A binder for this site, on a helix-turn-helix transcriptional regulator from Actinomycetes, has to solve a problem of mixed chemistry. Leucines and alanines lie among charged side chains, and the helices are joined by loops whose backbone groups can form hydrogen bonds. Nonpolar surface must be covered without leaving these polar groups buried and unpaired.

The target sequence is: MTDQTREPAPRERRLPPRAAPNAGLPDWPHGTSDDPAAEKVRRLAVRLAEVMAERGLSARAAAKLAGIGIGTVQVIQHGDRWPDTRAVARLEVALDTALWPGHPPTD

The starting binder, a nanobody, is: QVQLVESGGGLVQAGDSLRLSCAASGRISSFFAMAWFRQAPGKEREFVAAIIIRIDYEYYADSVRGRFTISKDNAKNTVNLRMNSLKSEDTAIYYCAAARSRRGFQLAREDSYAYWGQGTQVTVSS

Modelled complex:
Amino acid sequence: MTDQTREPAPRERRLPPRAAPNAGLPDWPHGTSDDPAAEKVRRLAVRLAEVMAERGLSARAAAKLAGIGIGTVQVIQHGDRWPDTRAVARLEVALDTALWPGHPPTD
Amino acid sequence: QVQLVESGGGLVQAGDSLRLSCAASGRISSFFAMAWFRQAPGKEREFVAAIIIRIDYEYYADSVRGRFTISKDNAKNTVNLRMNSLKSEDTAIYYCAAARSRRGFQLAREDSYAYWGQGTQVTVSS
């Protein structure tokens, strides 16, 4: 007989402290994450991809405009690590548009 | 106060090469991007190629990719368009354009560019 009282409630789960934003989302940045912080990063990734496509910019061009390494842009694109806030700010300034999702979410 | 002057247009035969230059009255480094557009008789003006000045990022319309090359020359303060393998459908007035602002900017959109030259005629005969 197994002890069921120790299993956590599904909606209370958050990613472990060291998990990447893409943990549990194998088709990043598509879908949604159950972790609210990872979901913010996922929306950032979607928004960055939209802006780059709209403007005709490669990841390398976006990185050069922002004065960051291409690997820093790829972190957002792939969700492999939590992005540096300075990098996000530099991308927003260079692209002259918001990338980080607002809070609370709008309609 | 900003003037863009195109040069290098003319009459050539299909298969020939031609080089257009766009001279700016101010330093080209003050612009975010510069571009070439063209307008054939009876048609809407269309995007040809653009360059983001600071980073030398080149962007081309599909119809010219592989045949045309955009470049900047800081010493001469020009942006140039080398046109190879010209076809009769390349016949048009070619306009130089420049943008200072990144706000809402799209490389291939006319309304992203605030400054325009008078144009230079390119005619490609068969």
């Amino acid at each position: 007989m197994t002890d069921q009282t120790r299993e956590p409630a599904p909606r209370e789960r958050r990613l472990p402290p060291r998990a990447a934003p893409n943990a549990g989302l194998p088709d990043w940045p598509h879908g949604t994450s159950d972790d609210p912080a990872a979901e913010k990063v996922r929306r950032l990734a979607v928004r960055l991809a939209e802006v780059m496509a709209e403007r005709g910019l490669s990841a390398r061009a976006a990185a050069k405009l922002a004065g960051i390494g291409i690997g820093t842009v790829q972190v957002i694109q792939h969700g492999d690590r939590w992005p540096d806030t300075r990098a996000v700010a530099r991308l927003e300034v260079a692209l002259d548009t918001a990338l980080w999702p607002g809070h609370p979410p709008t309609d | 106060q900003v003037q863009l002057v195109e040069s290098g247009g003319g009459l050539v035969q299909a298969g020939d090469s031609l080089r257009l230059s766009c001279a700016a009255s101010g330093r080209i480094s003050s612009f975010f991007a510069m571009a070439w557009f063209r307008q054939a008789p009876g048609k809407e003006r269309e995007f040809v190629a653009a360059i983001i000045i600071r980073i030398d990022y080149e962007y081309y319309a599909d119809s010219v990719r592989g045949r045309f090359t955009i470049s900047k020359d800081n010493a001469k303060n020009t942006v140039n368009l080398r046109m190879n393998s010209l076809k009769s459908e390349d016949t048009a007035i070619y306009y130089c354009a420049a943008a200072r602002s990144r706000r809402g900017f799209q490389l291939a959109r006319e309304d992203s560019y605030a400054y325009w030259g008078q144009g230079t005629q390119v005619t490609v005969s068969s």

Residues are numbered sequentially along each chain, without an antibody numbering scheme. Every structure here is a computed model, and calculation rather than experiment decides whether a change strengthens binding, weakens it or leaves it alone. At the outset, the binder's CDR2 loop lies across target G56 to L65, CDR1 touches target L65, and CDR3 reaches target E54, R55, A94 and D96. Each round makes one or two swaps in the binder and is compared with the best design so far.

Round 1 tries F32V/F105R, and the modelled interface deteriorates sharply. Binder F32 in CDR1 had rested against target L65, while the backbone of binder F105 in CDR3 had hydrogen-bonded to target R55. The variant cannot be placed reliably on the target. Valine may be too short, or the new arginine may repel target R55, but the two effects cannot be separated.

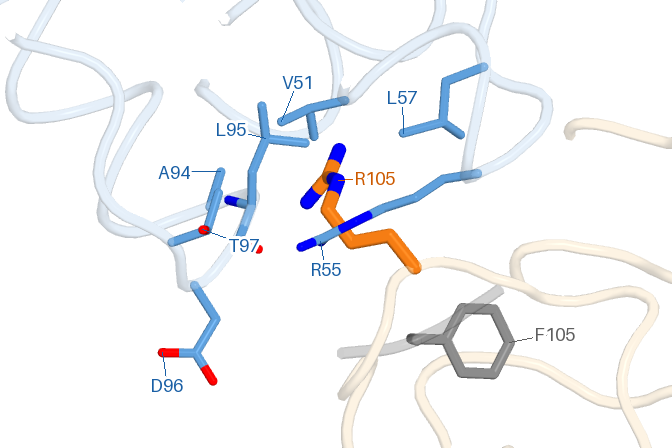
F105R, laid onto the earlier design's pose near target R55, L57 and D96, with the old side chain gray, the new one orange and target residues blue. Throughout, dashed lines are the polar contacts of just the one model drawn; the text goes by what most predictions agree on, which may be fewer bonds.

In round 2, Y57R is predicted to be strongly deleterious. This CDR2 tyrosine hydrogen-bonds to the backbone of target G56 and S58 and lies against target L57 and A61. With arginine, no dependable pose emerges. A flexible, charged chain is probably a poor substitute for a flat ring with a well-placed hydroxyl.

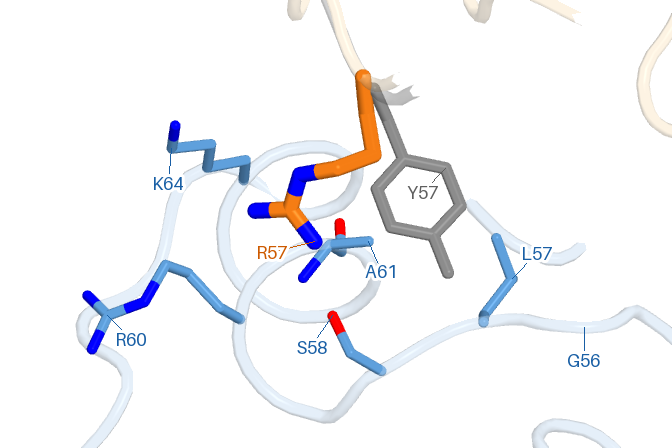
Y57R, laid onto the earlier design's pose beside target G56, L57, S58 and A61.

Round 3 makes Q106I in CDR3, and the modelled interface improves. Isoleucine touches target E54 and R55, as glutamine did, and the backbone hydrogen bond from binder F105 to target R55 is lost. The contacts therefore do not explain the gain, though a nonpolar residue may suit the hydrocarbon stems of these charged side chains. Q106I is carried forward.

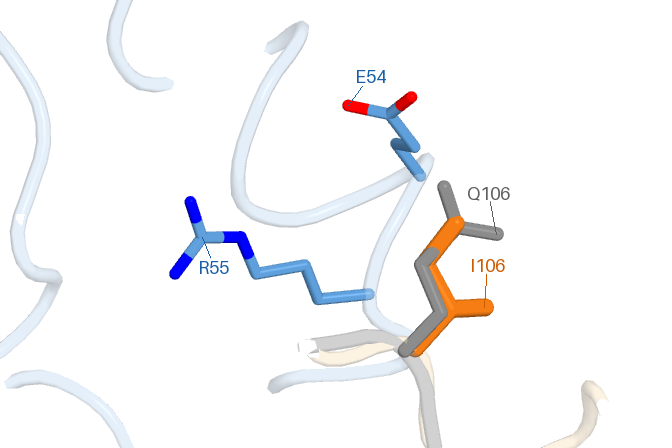
Q106I next to target E54 and R55.

I52Y, in round 4, is expected to enhance affinity. The CDR2 isoleucine had touched only target L65. Tyrosine instead lies against target L57 and hydrogen-bonds to the backbone of target R55. CDR3 also engages target R55 more closely: the backbones of binder R102 and F105 hydrogen-bond to it, and F105 rests against it. The ring and hydroxyl appear to serve the nonpolar and polar parts of this loop at once. I52Y joins Q106I in the best design so far.

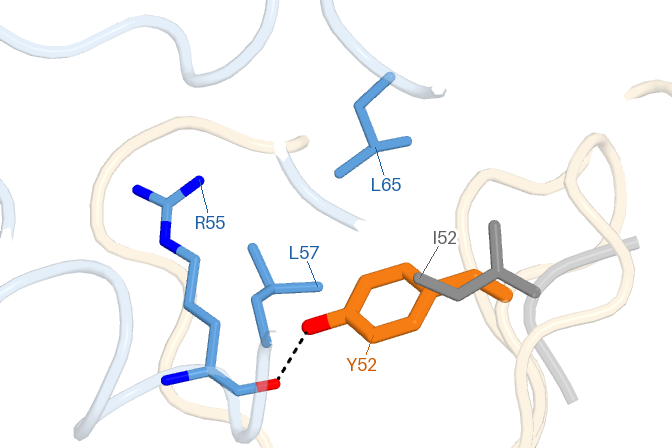
I52Y among target R55, L57 and L65.

Round 5 combines Y57T/I106R and is predicted to be highly deleterious, leaving the binder's position uncertain. Threonine keeps a hydroxyl but probably cannot reach the backbone of target G56 and S58 as tyrosine did. Arginine at binder position 106 could in principle pair with target E54, which isoleucine had touched, but it also brings positive charge near target R55. Either swap could be responsible.

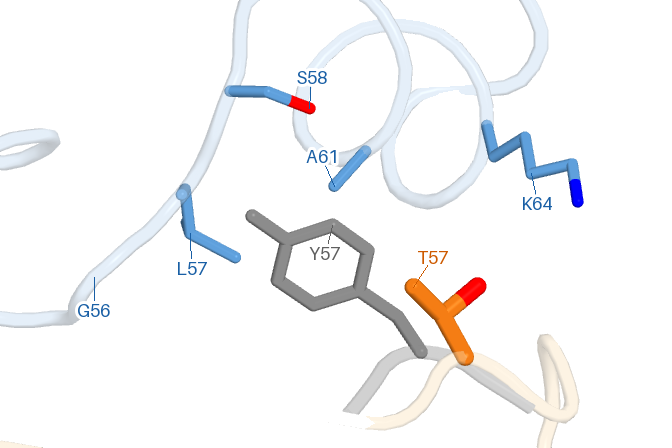
Y57T beside target G56, L57, S58 and A61.

The swap in round 6, E110L, is predicted to be neutral. Neither glutamate nor leucine at this CDR3 position keeps a lasting contact with the target, which may be why removing the charge matters little. The glutamate stays.

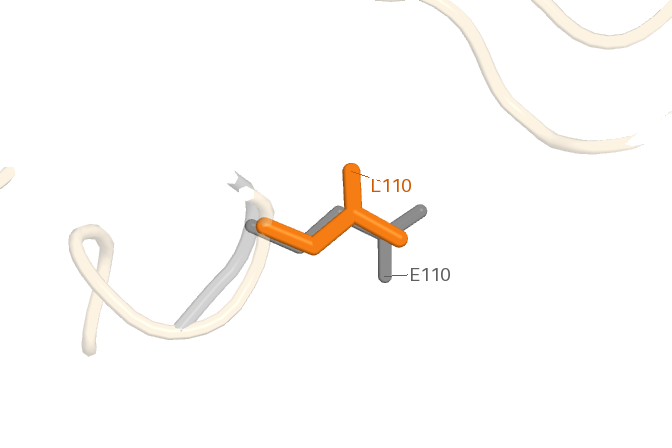
E110L, with no target residue close enough to be drawn.

With R102H in round 7, the modelled interface deteriorates greatly. This CDR3 arginine links two parts of the target, hydrogen-bonding to the backbone of A94 and, through its own backbone, to R55. Histidine keeps the bond to target A94 and touches target D96, but loses the bond to target R55. The shorter side chain may be unable to reach one partner without drawing the loop away from the other.

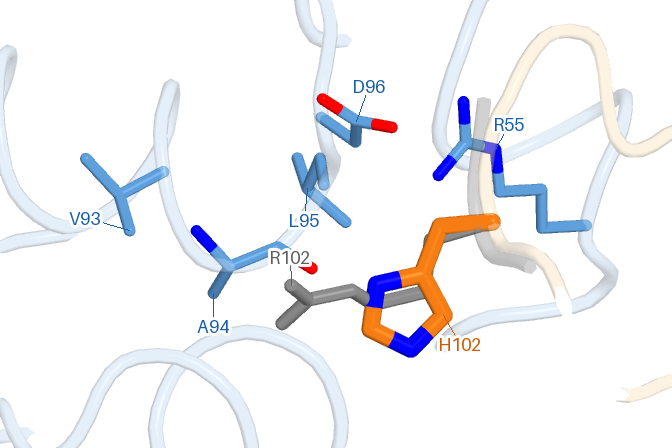
R102H near target R55, A94 and D96.

Round 8 tests Y57I, which is expected to reduce affinity severely and yields no trustworthy pose. Isoleucine might cover some of target L57 and A61, but its side chain cannot hydrogen-bond to the backbone of target G56 and S58. Together with the arginine and threonine variants, this suggests that the position needs tyrosine's combination of ring, reach and hydroxyl.

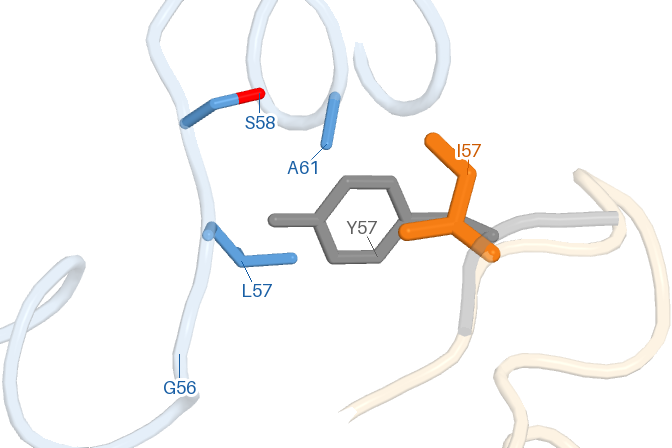
Y57I facing target G56, L57, S58 and A61.

R54K, in round 9, leaves the modelled interface essentially unchanged. The binder's CDR2 arginine had hydrogen-bonded to the backbone of target L65, whereas lysine makes no persistent contact. That bond seems to contribute little, perhaps because water can readily replace it. The swap is not kept.

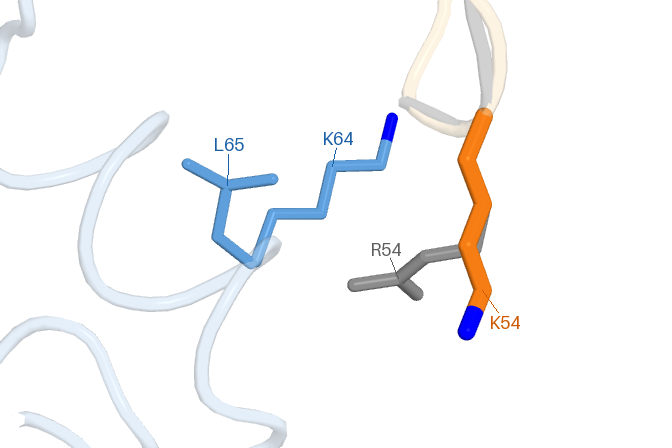
R54K near target K64 and L65.

In round 10, I55Q is predicted to be strongly deleterious. Binder I55 in CDR2 sits against A61, K64 and L65 on a target helix, and its backbone hydrogen-bonds to target K64. The glutamine variant has no well-defined placement. A polar amide is plausibly ill suited to a patch formed by alanine, leucine and the stem of a lysine.

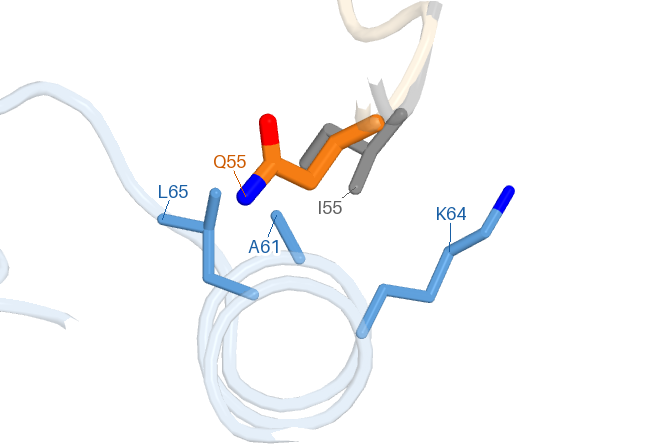
I55Q, laid onto the earlier design's pose against target A61, K64 and L65.

Round 11 makes F105Q, and the modelled interface deteriorates so far that no reliable pose remains. Binder F105 had rested against target R55 and hydrogen-bonded to it through the backbone. Glutamine has the same backbone groups, so the loss more likely lies in the ring, which can offer an arginine a broad nonpolar face and may steady CDR3. This fits round 1, which also removed that ring.

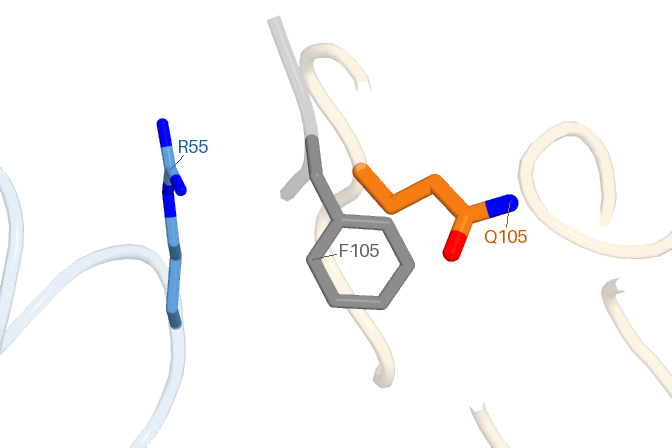
F105Q beside target R55.

The pair A33I/L107I in round 12 is predicted to be beneficial. Binder position 33 in CDR1 makes no sustained target contact before or after. At position 107 in CDR3, isoleucine does what leucine did, forming a backbone-to-backbone hydrogen bond with target E54 and lying against target R55. The new contact appears elsewhere, as binder Y52 now also reaches target L65. The branched side chains may settle the loops more favorably, but neither swap can be credited alone. Both enter the best design so far.

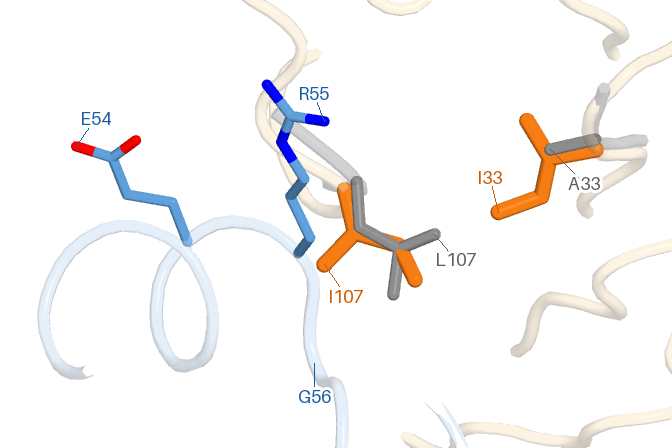
L107I and A33I, shown with target E54, R55 and G56.

Round 13 brings R54S/E110L, with no appreciable change in predicted affinity. In the best design so far, binder R54 no longer holds a regular target contact, and serine only grazes target L65. Binder position 110 again stays clear of the target. Neither swap is adopted.

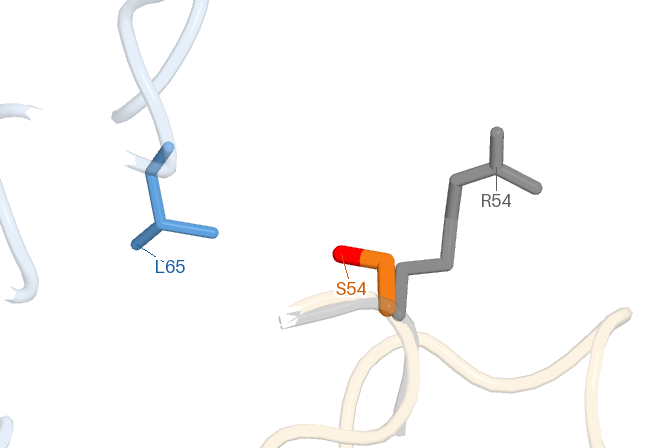
R54S near target L65.

R54S alone, in round 14, is predicted to be neutral. Serine again just brushes target L65, so the previous result is unlikely to conceal two opposing effects. Binder position 54 appears to need neither length nor charge, although the arginine is retained.

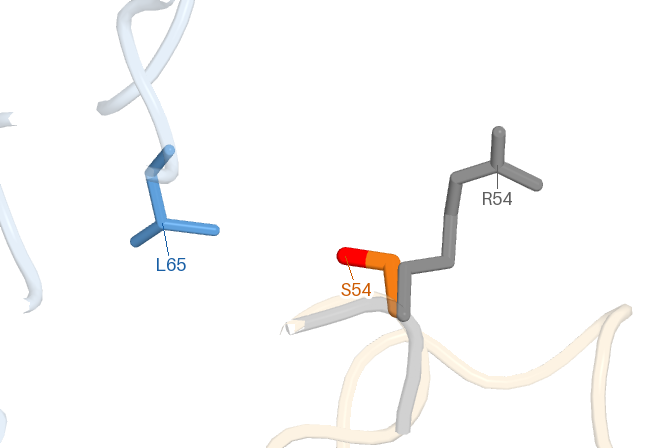
R54S, with target L65 alongside.

In round 15, I55W is expected to reduce affinity substantially. Tryptophan preserves the backbone hydrogen bond to target K64 and still meets target K64 and L65, but contact with target A61 is lost. The bulky ring probably cannot sit as closely against the helix. Taken with I55Q, this suggests that the position demands a compact shape as well as nonpolar character.

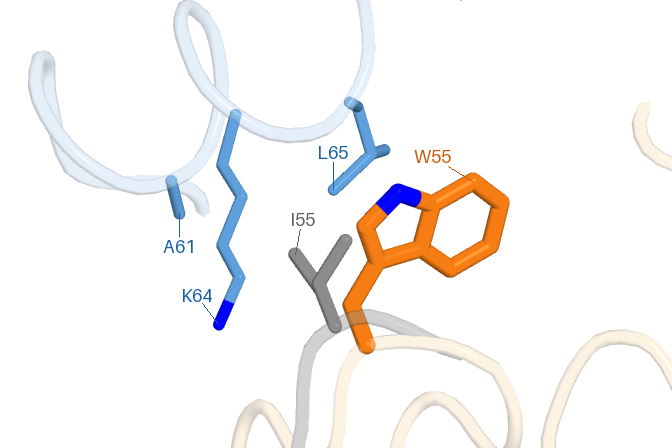
I55W against target A61, K64 and L65.

Round 16 tries R54S/R100K, and the modelled interface holds about level. Serine makes the same faint contact with target L65, while binder position 100 in CDR3 has no stable target partner as either arginine or lysine. Exchanging one positive side chain for another there seems to matter little, and the pair is set aside.

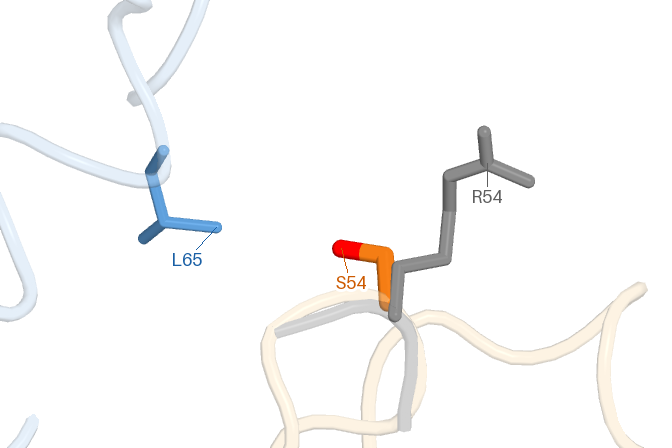
R54S in the vicinity of target L65.

Y52I/I107L, in round 17, is predicted to be deleterious. It reverses two earlier swaps while keeping binder I33 and I106. Isoleucine at position 52 touches only target L65, giving up target L57 and the hydrogen bond to the backbone of target R55. The backbone of binder L107 pairs with target R55 instead of E54, and binder R102 loses its bond to target R55. New contacts from binder F32, Y57 and F105, to target L65, G56 and L57 respectively, apparently do not compensate. The result agrees with round 4 on the value of tyrosine, though the paired swaps leave each one's share uncertain.

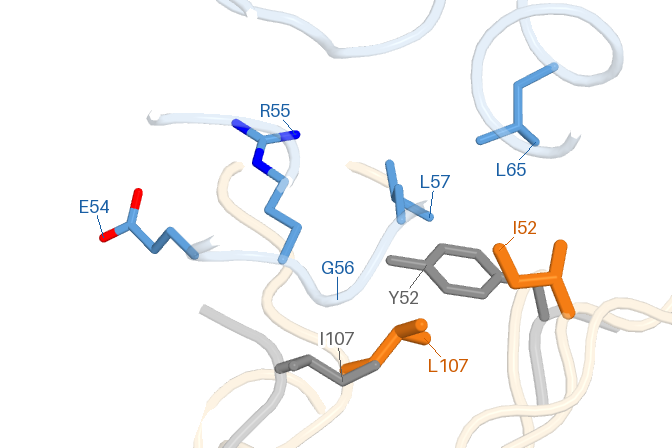
Y52I and I107L with target E54, R55, L57 and L65.

The best design overall comes from round 12 and carries A33I/I52Y/Q106I/L107I. Its modelled interface is greatly improved over the start, and its pose is predicted with confidence.

Its sequence is: QVQLVESGGGLVQAGDSLRLSCAASGRISSFFIMAWFRQAPGKEREFVAAIYIRIDYEYYADSVRGRFTISKDNAKNTVNLRMNSLKSEDTAIYYCAAARSRRGFIIAREDSYAYWGQGTQVTVSS

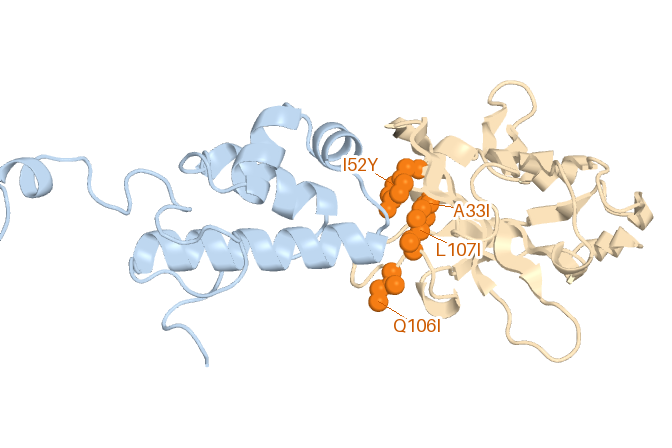
The whole final complex, with the target pale blue, the binder pale orange and the side chains that differ from the start as orange spheres.

For this target, the predictions favor a binder that covers nonpolar surface while hydrogen-bonding to the neighboring backbone. In CDR2, that means tyrosines at positions 52 and 57, which lie against target L57 and bond to the backbone of target R55, G56 and S58. It also means a compact nonpolar residue, isoleucine, at binder position 55 against target A61, K64 and L65.

In CDR3, the predictions favor arginine at 102 to link target R55 and A94, phenylalanine at 105 against target R55, and isoleucine at 106 against target E54. Isoleucine at binder position 107 is supported only in company with isoleucine at 33. Binder Y59 touches target G56 and binder R103 forms a salt bridge with target D96, but neither is varied, so their importance is untested. Binder positions 54, 100 and 110 tolerate the swaps tried without predicted gain. The changes to avoid are replacing the tyrosine at binder position 57, placing a polar or oversized residue at 55, shortening the arginine at 102 to histidine, and trading the ring at 105 for a polar chain.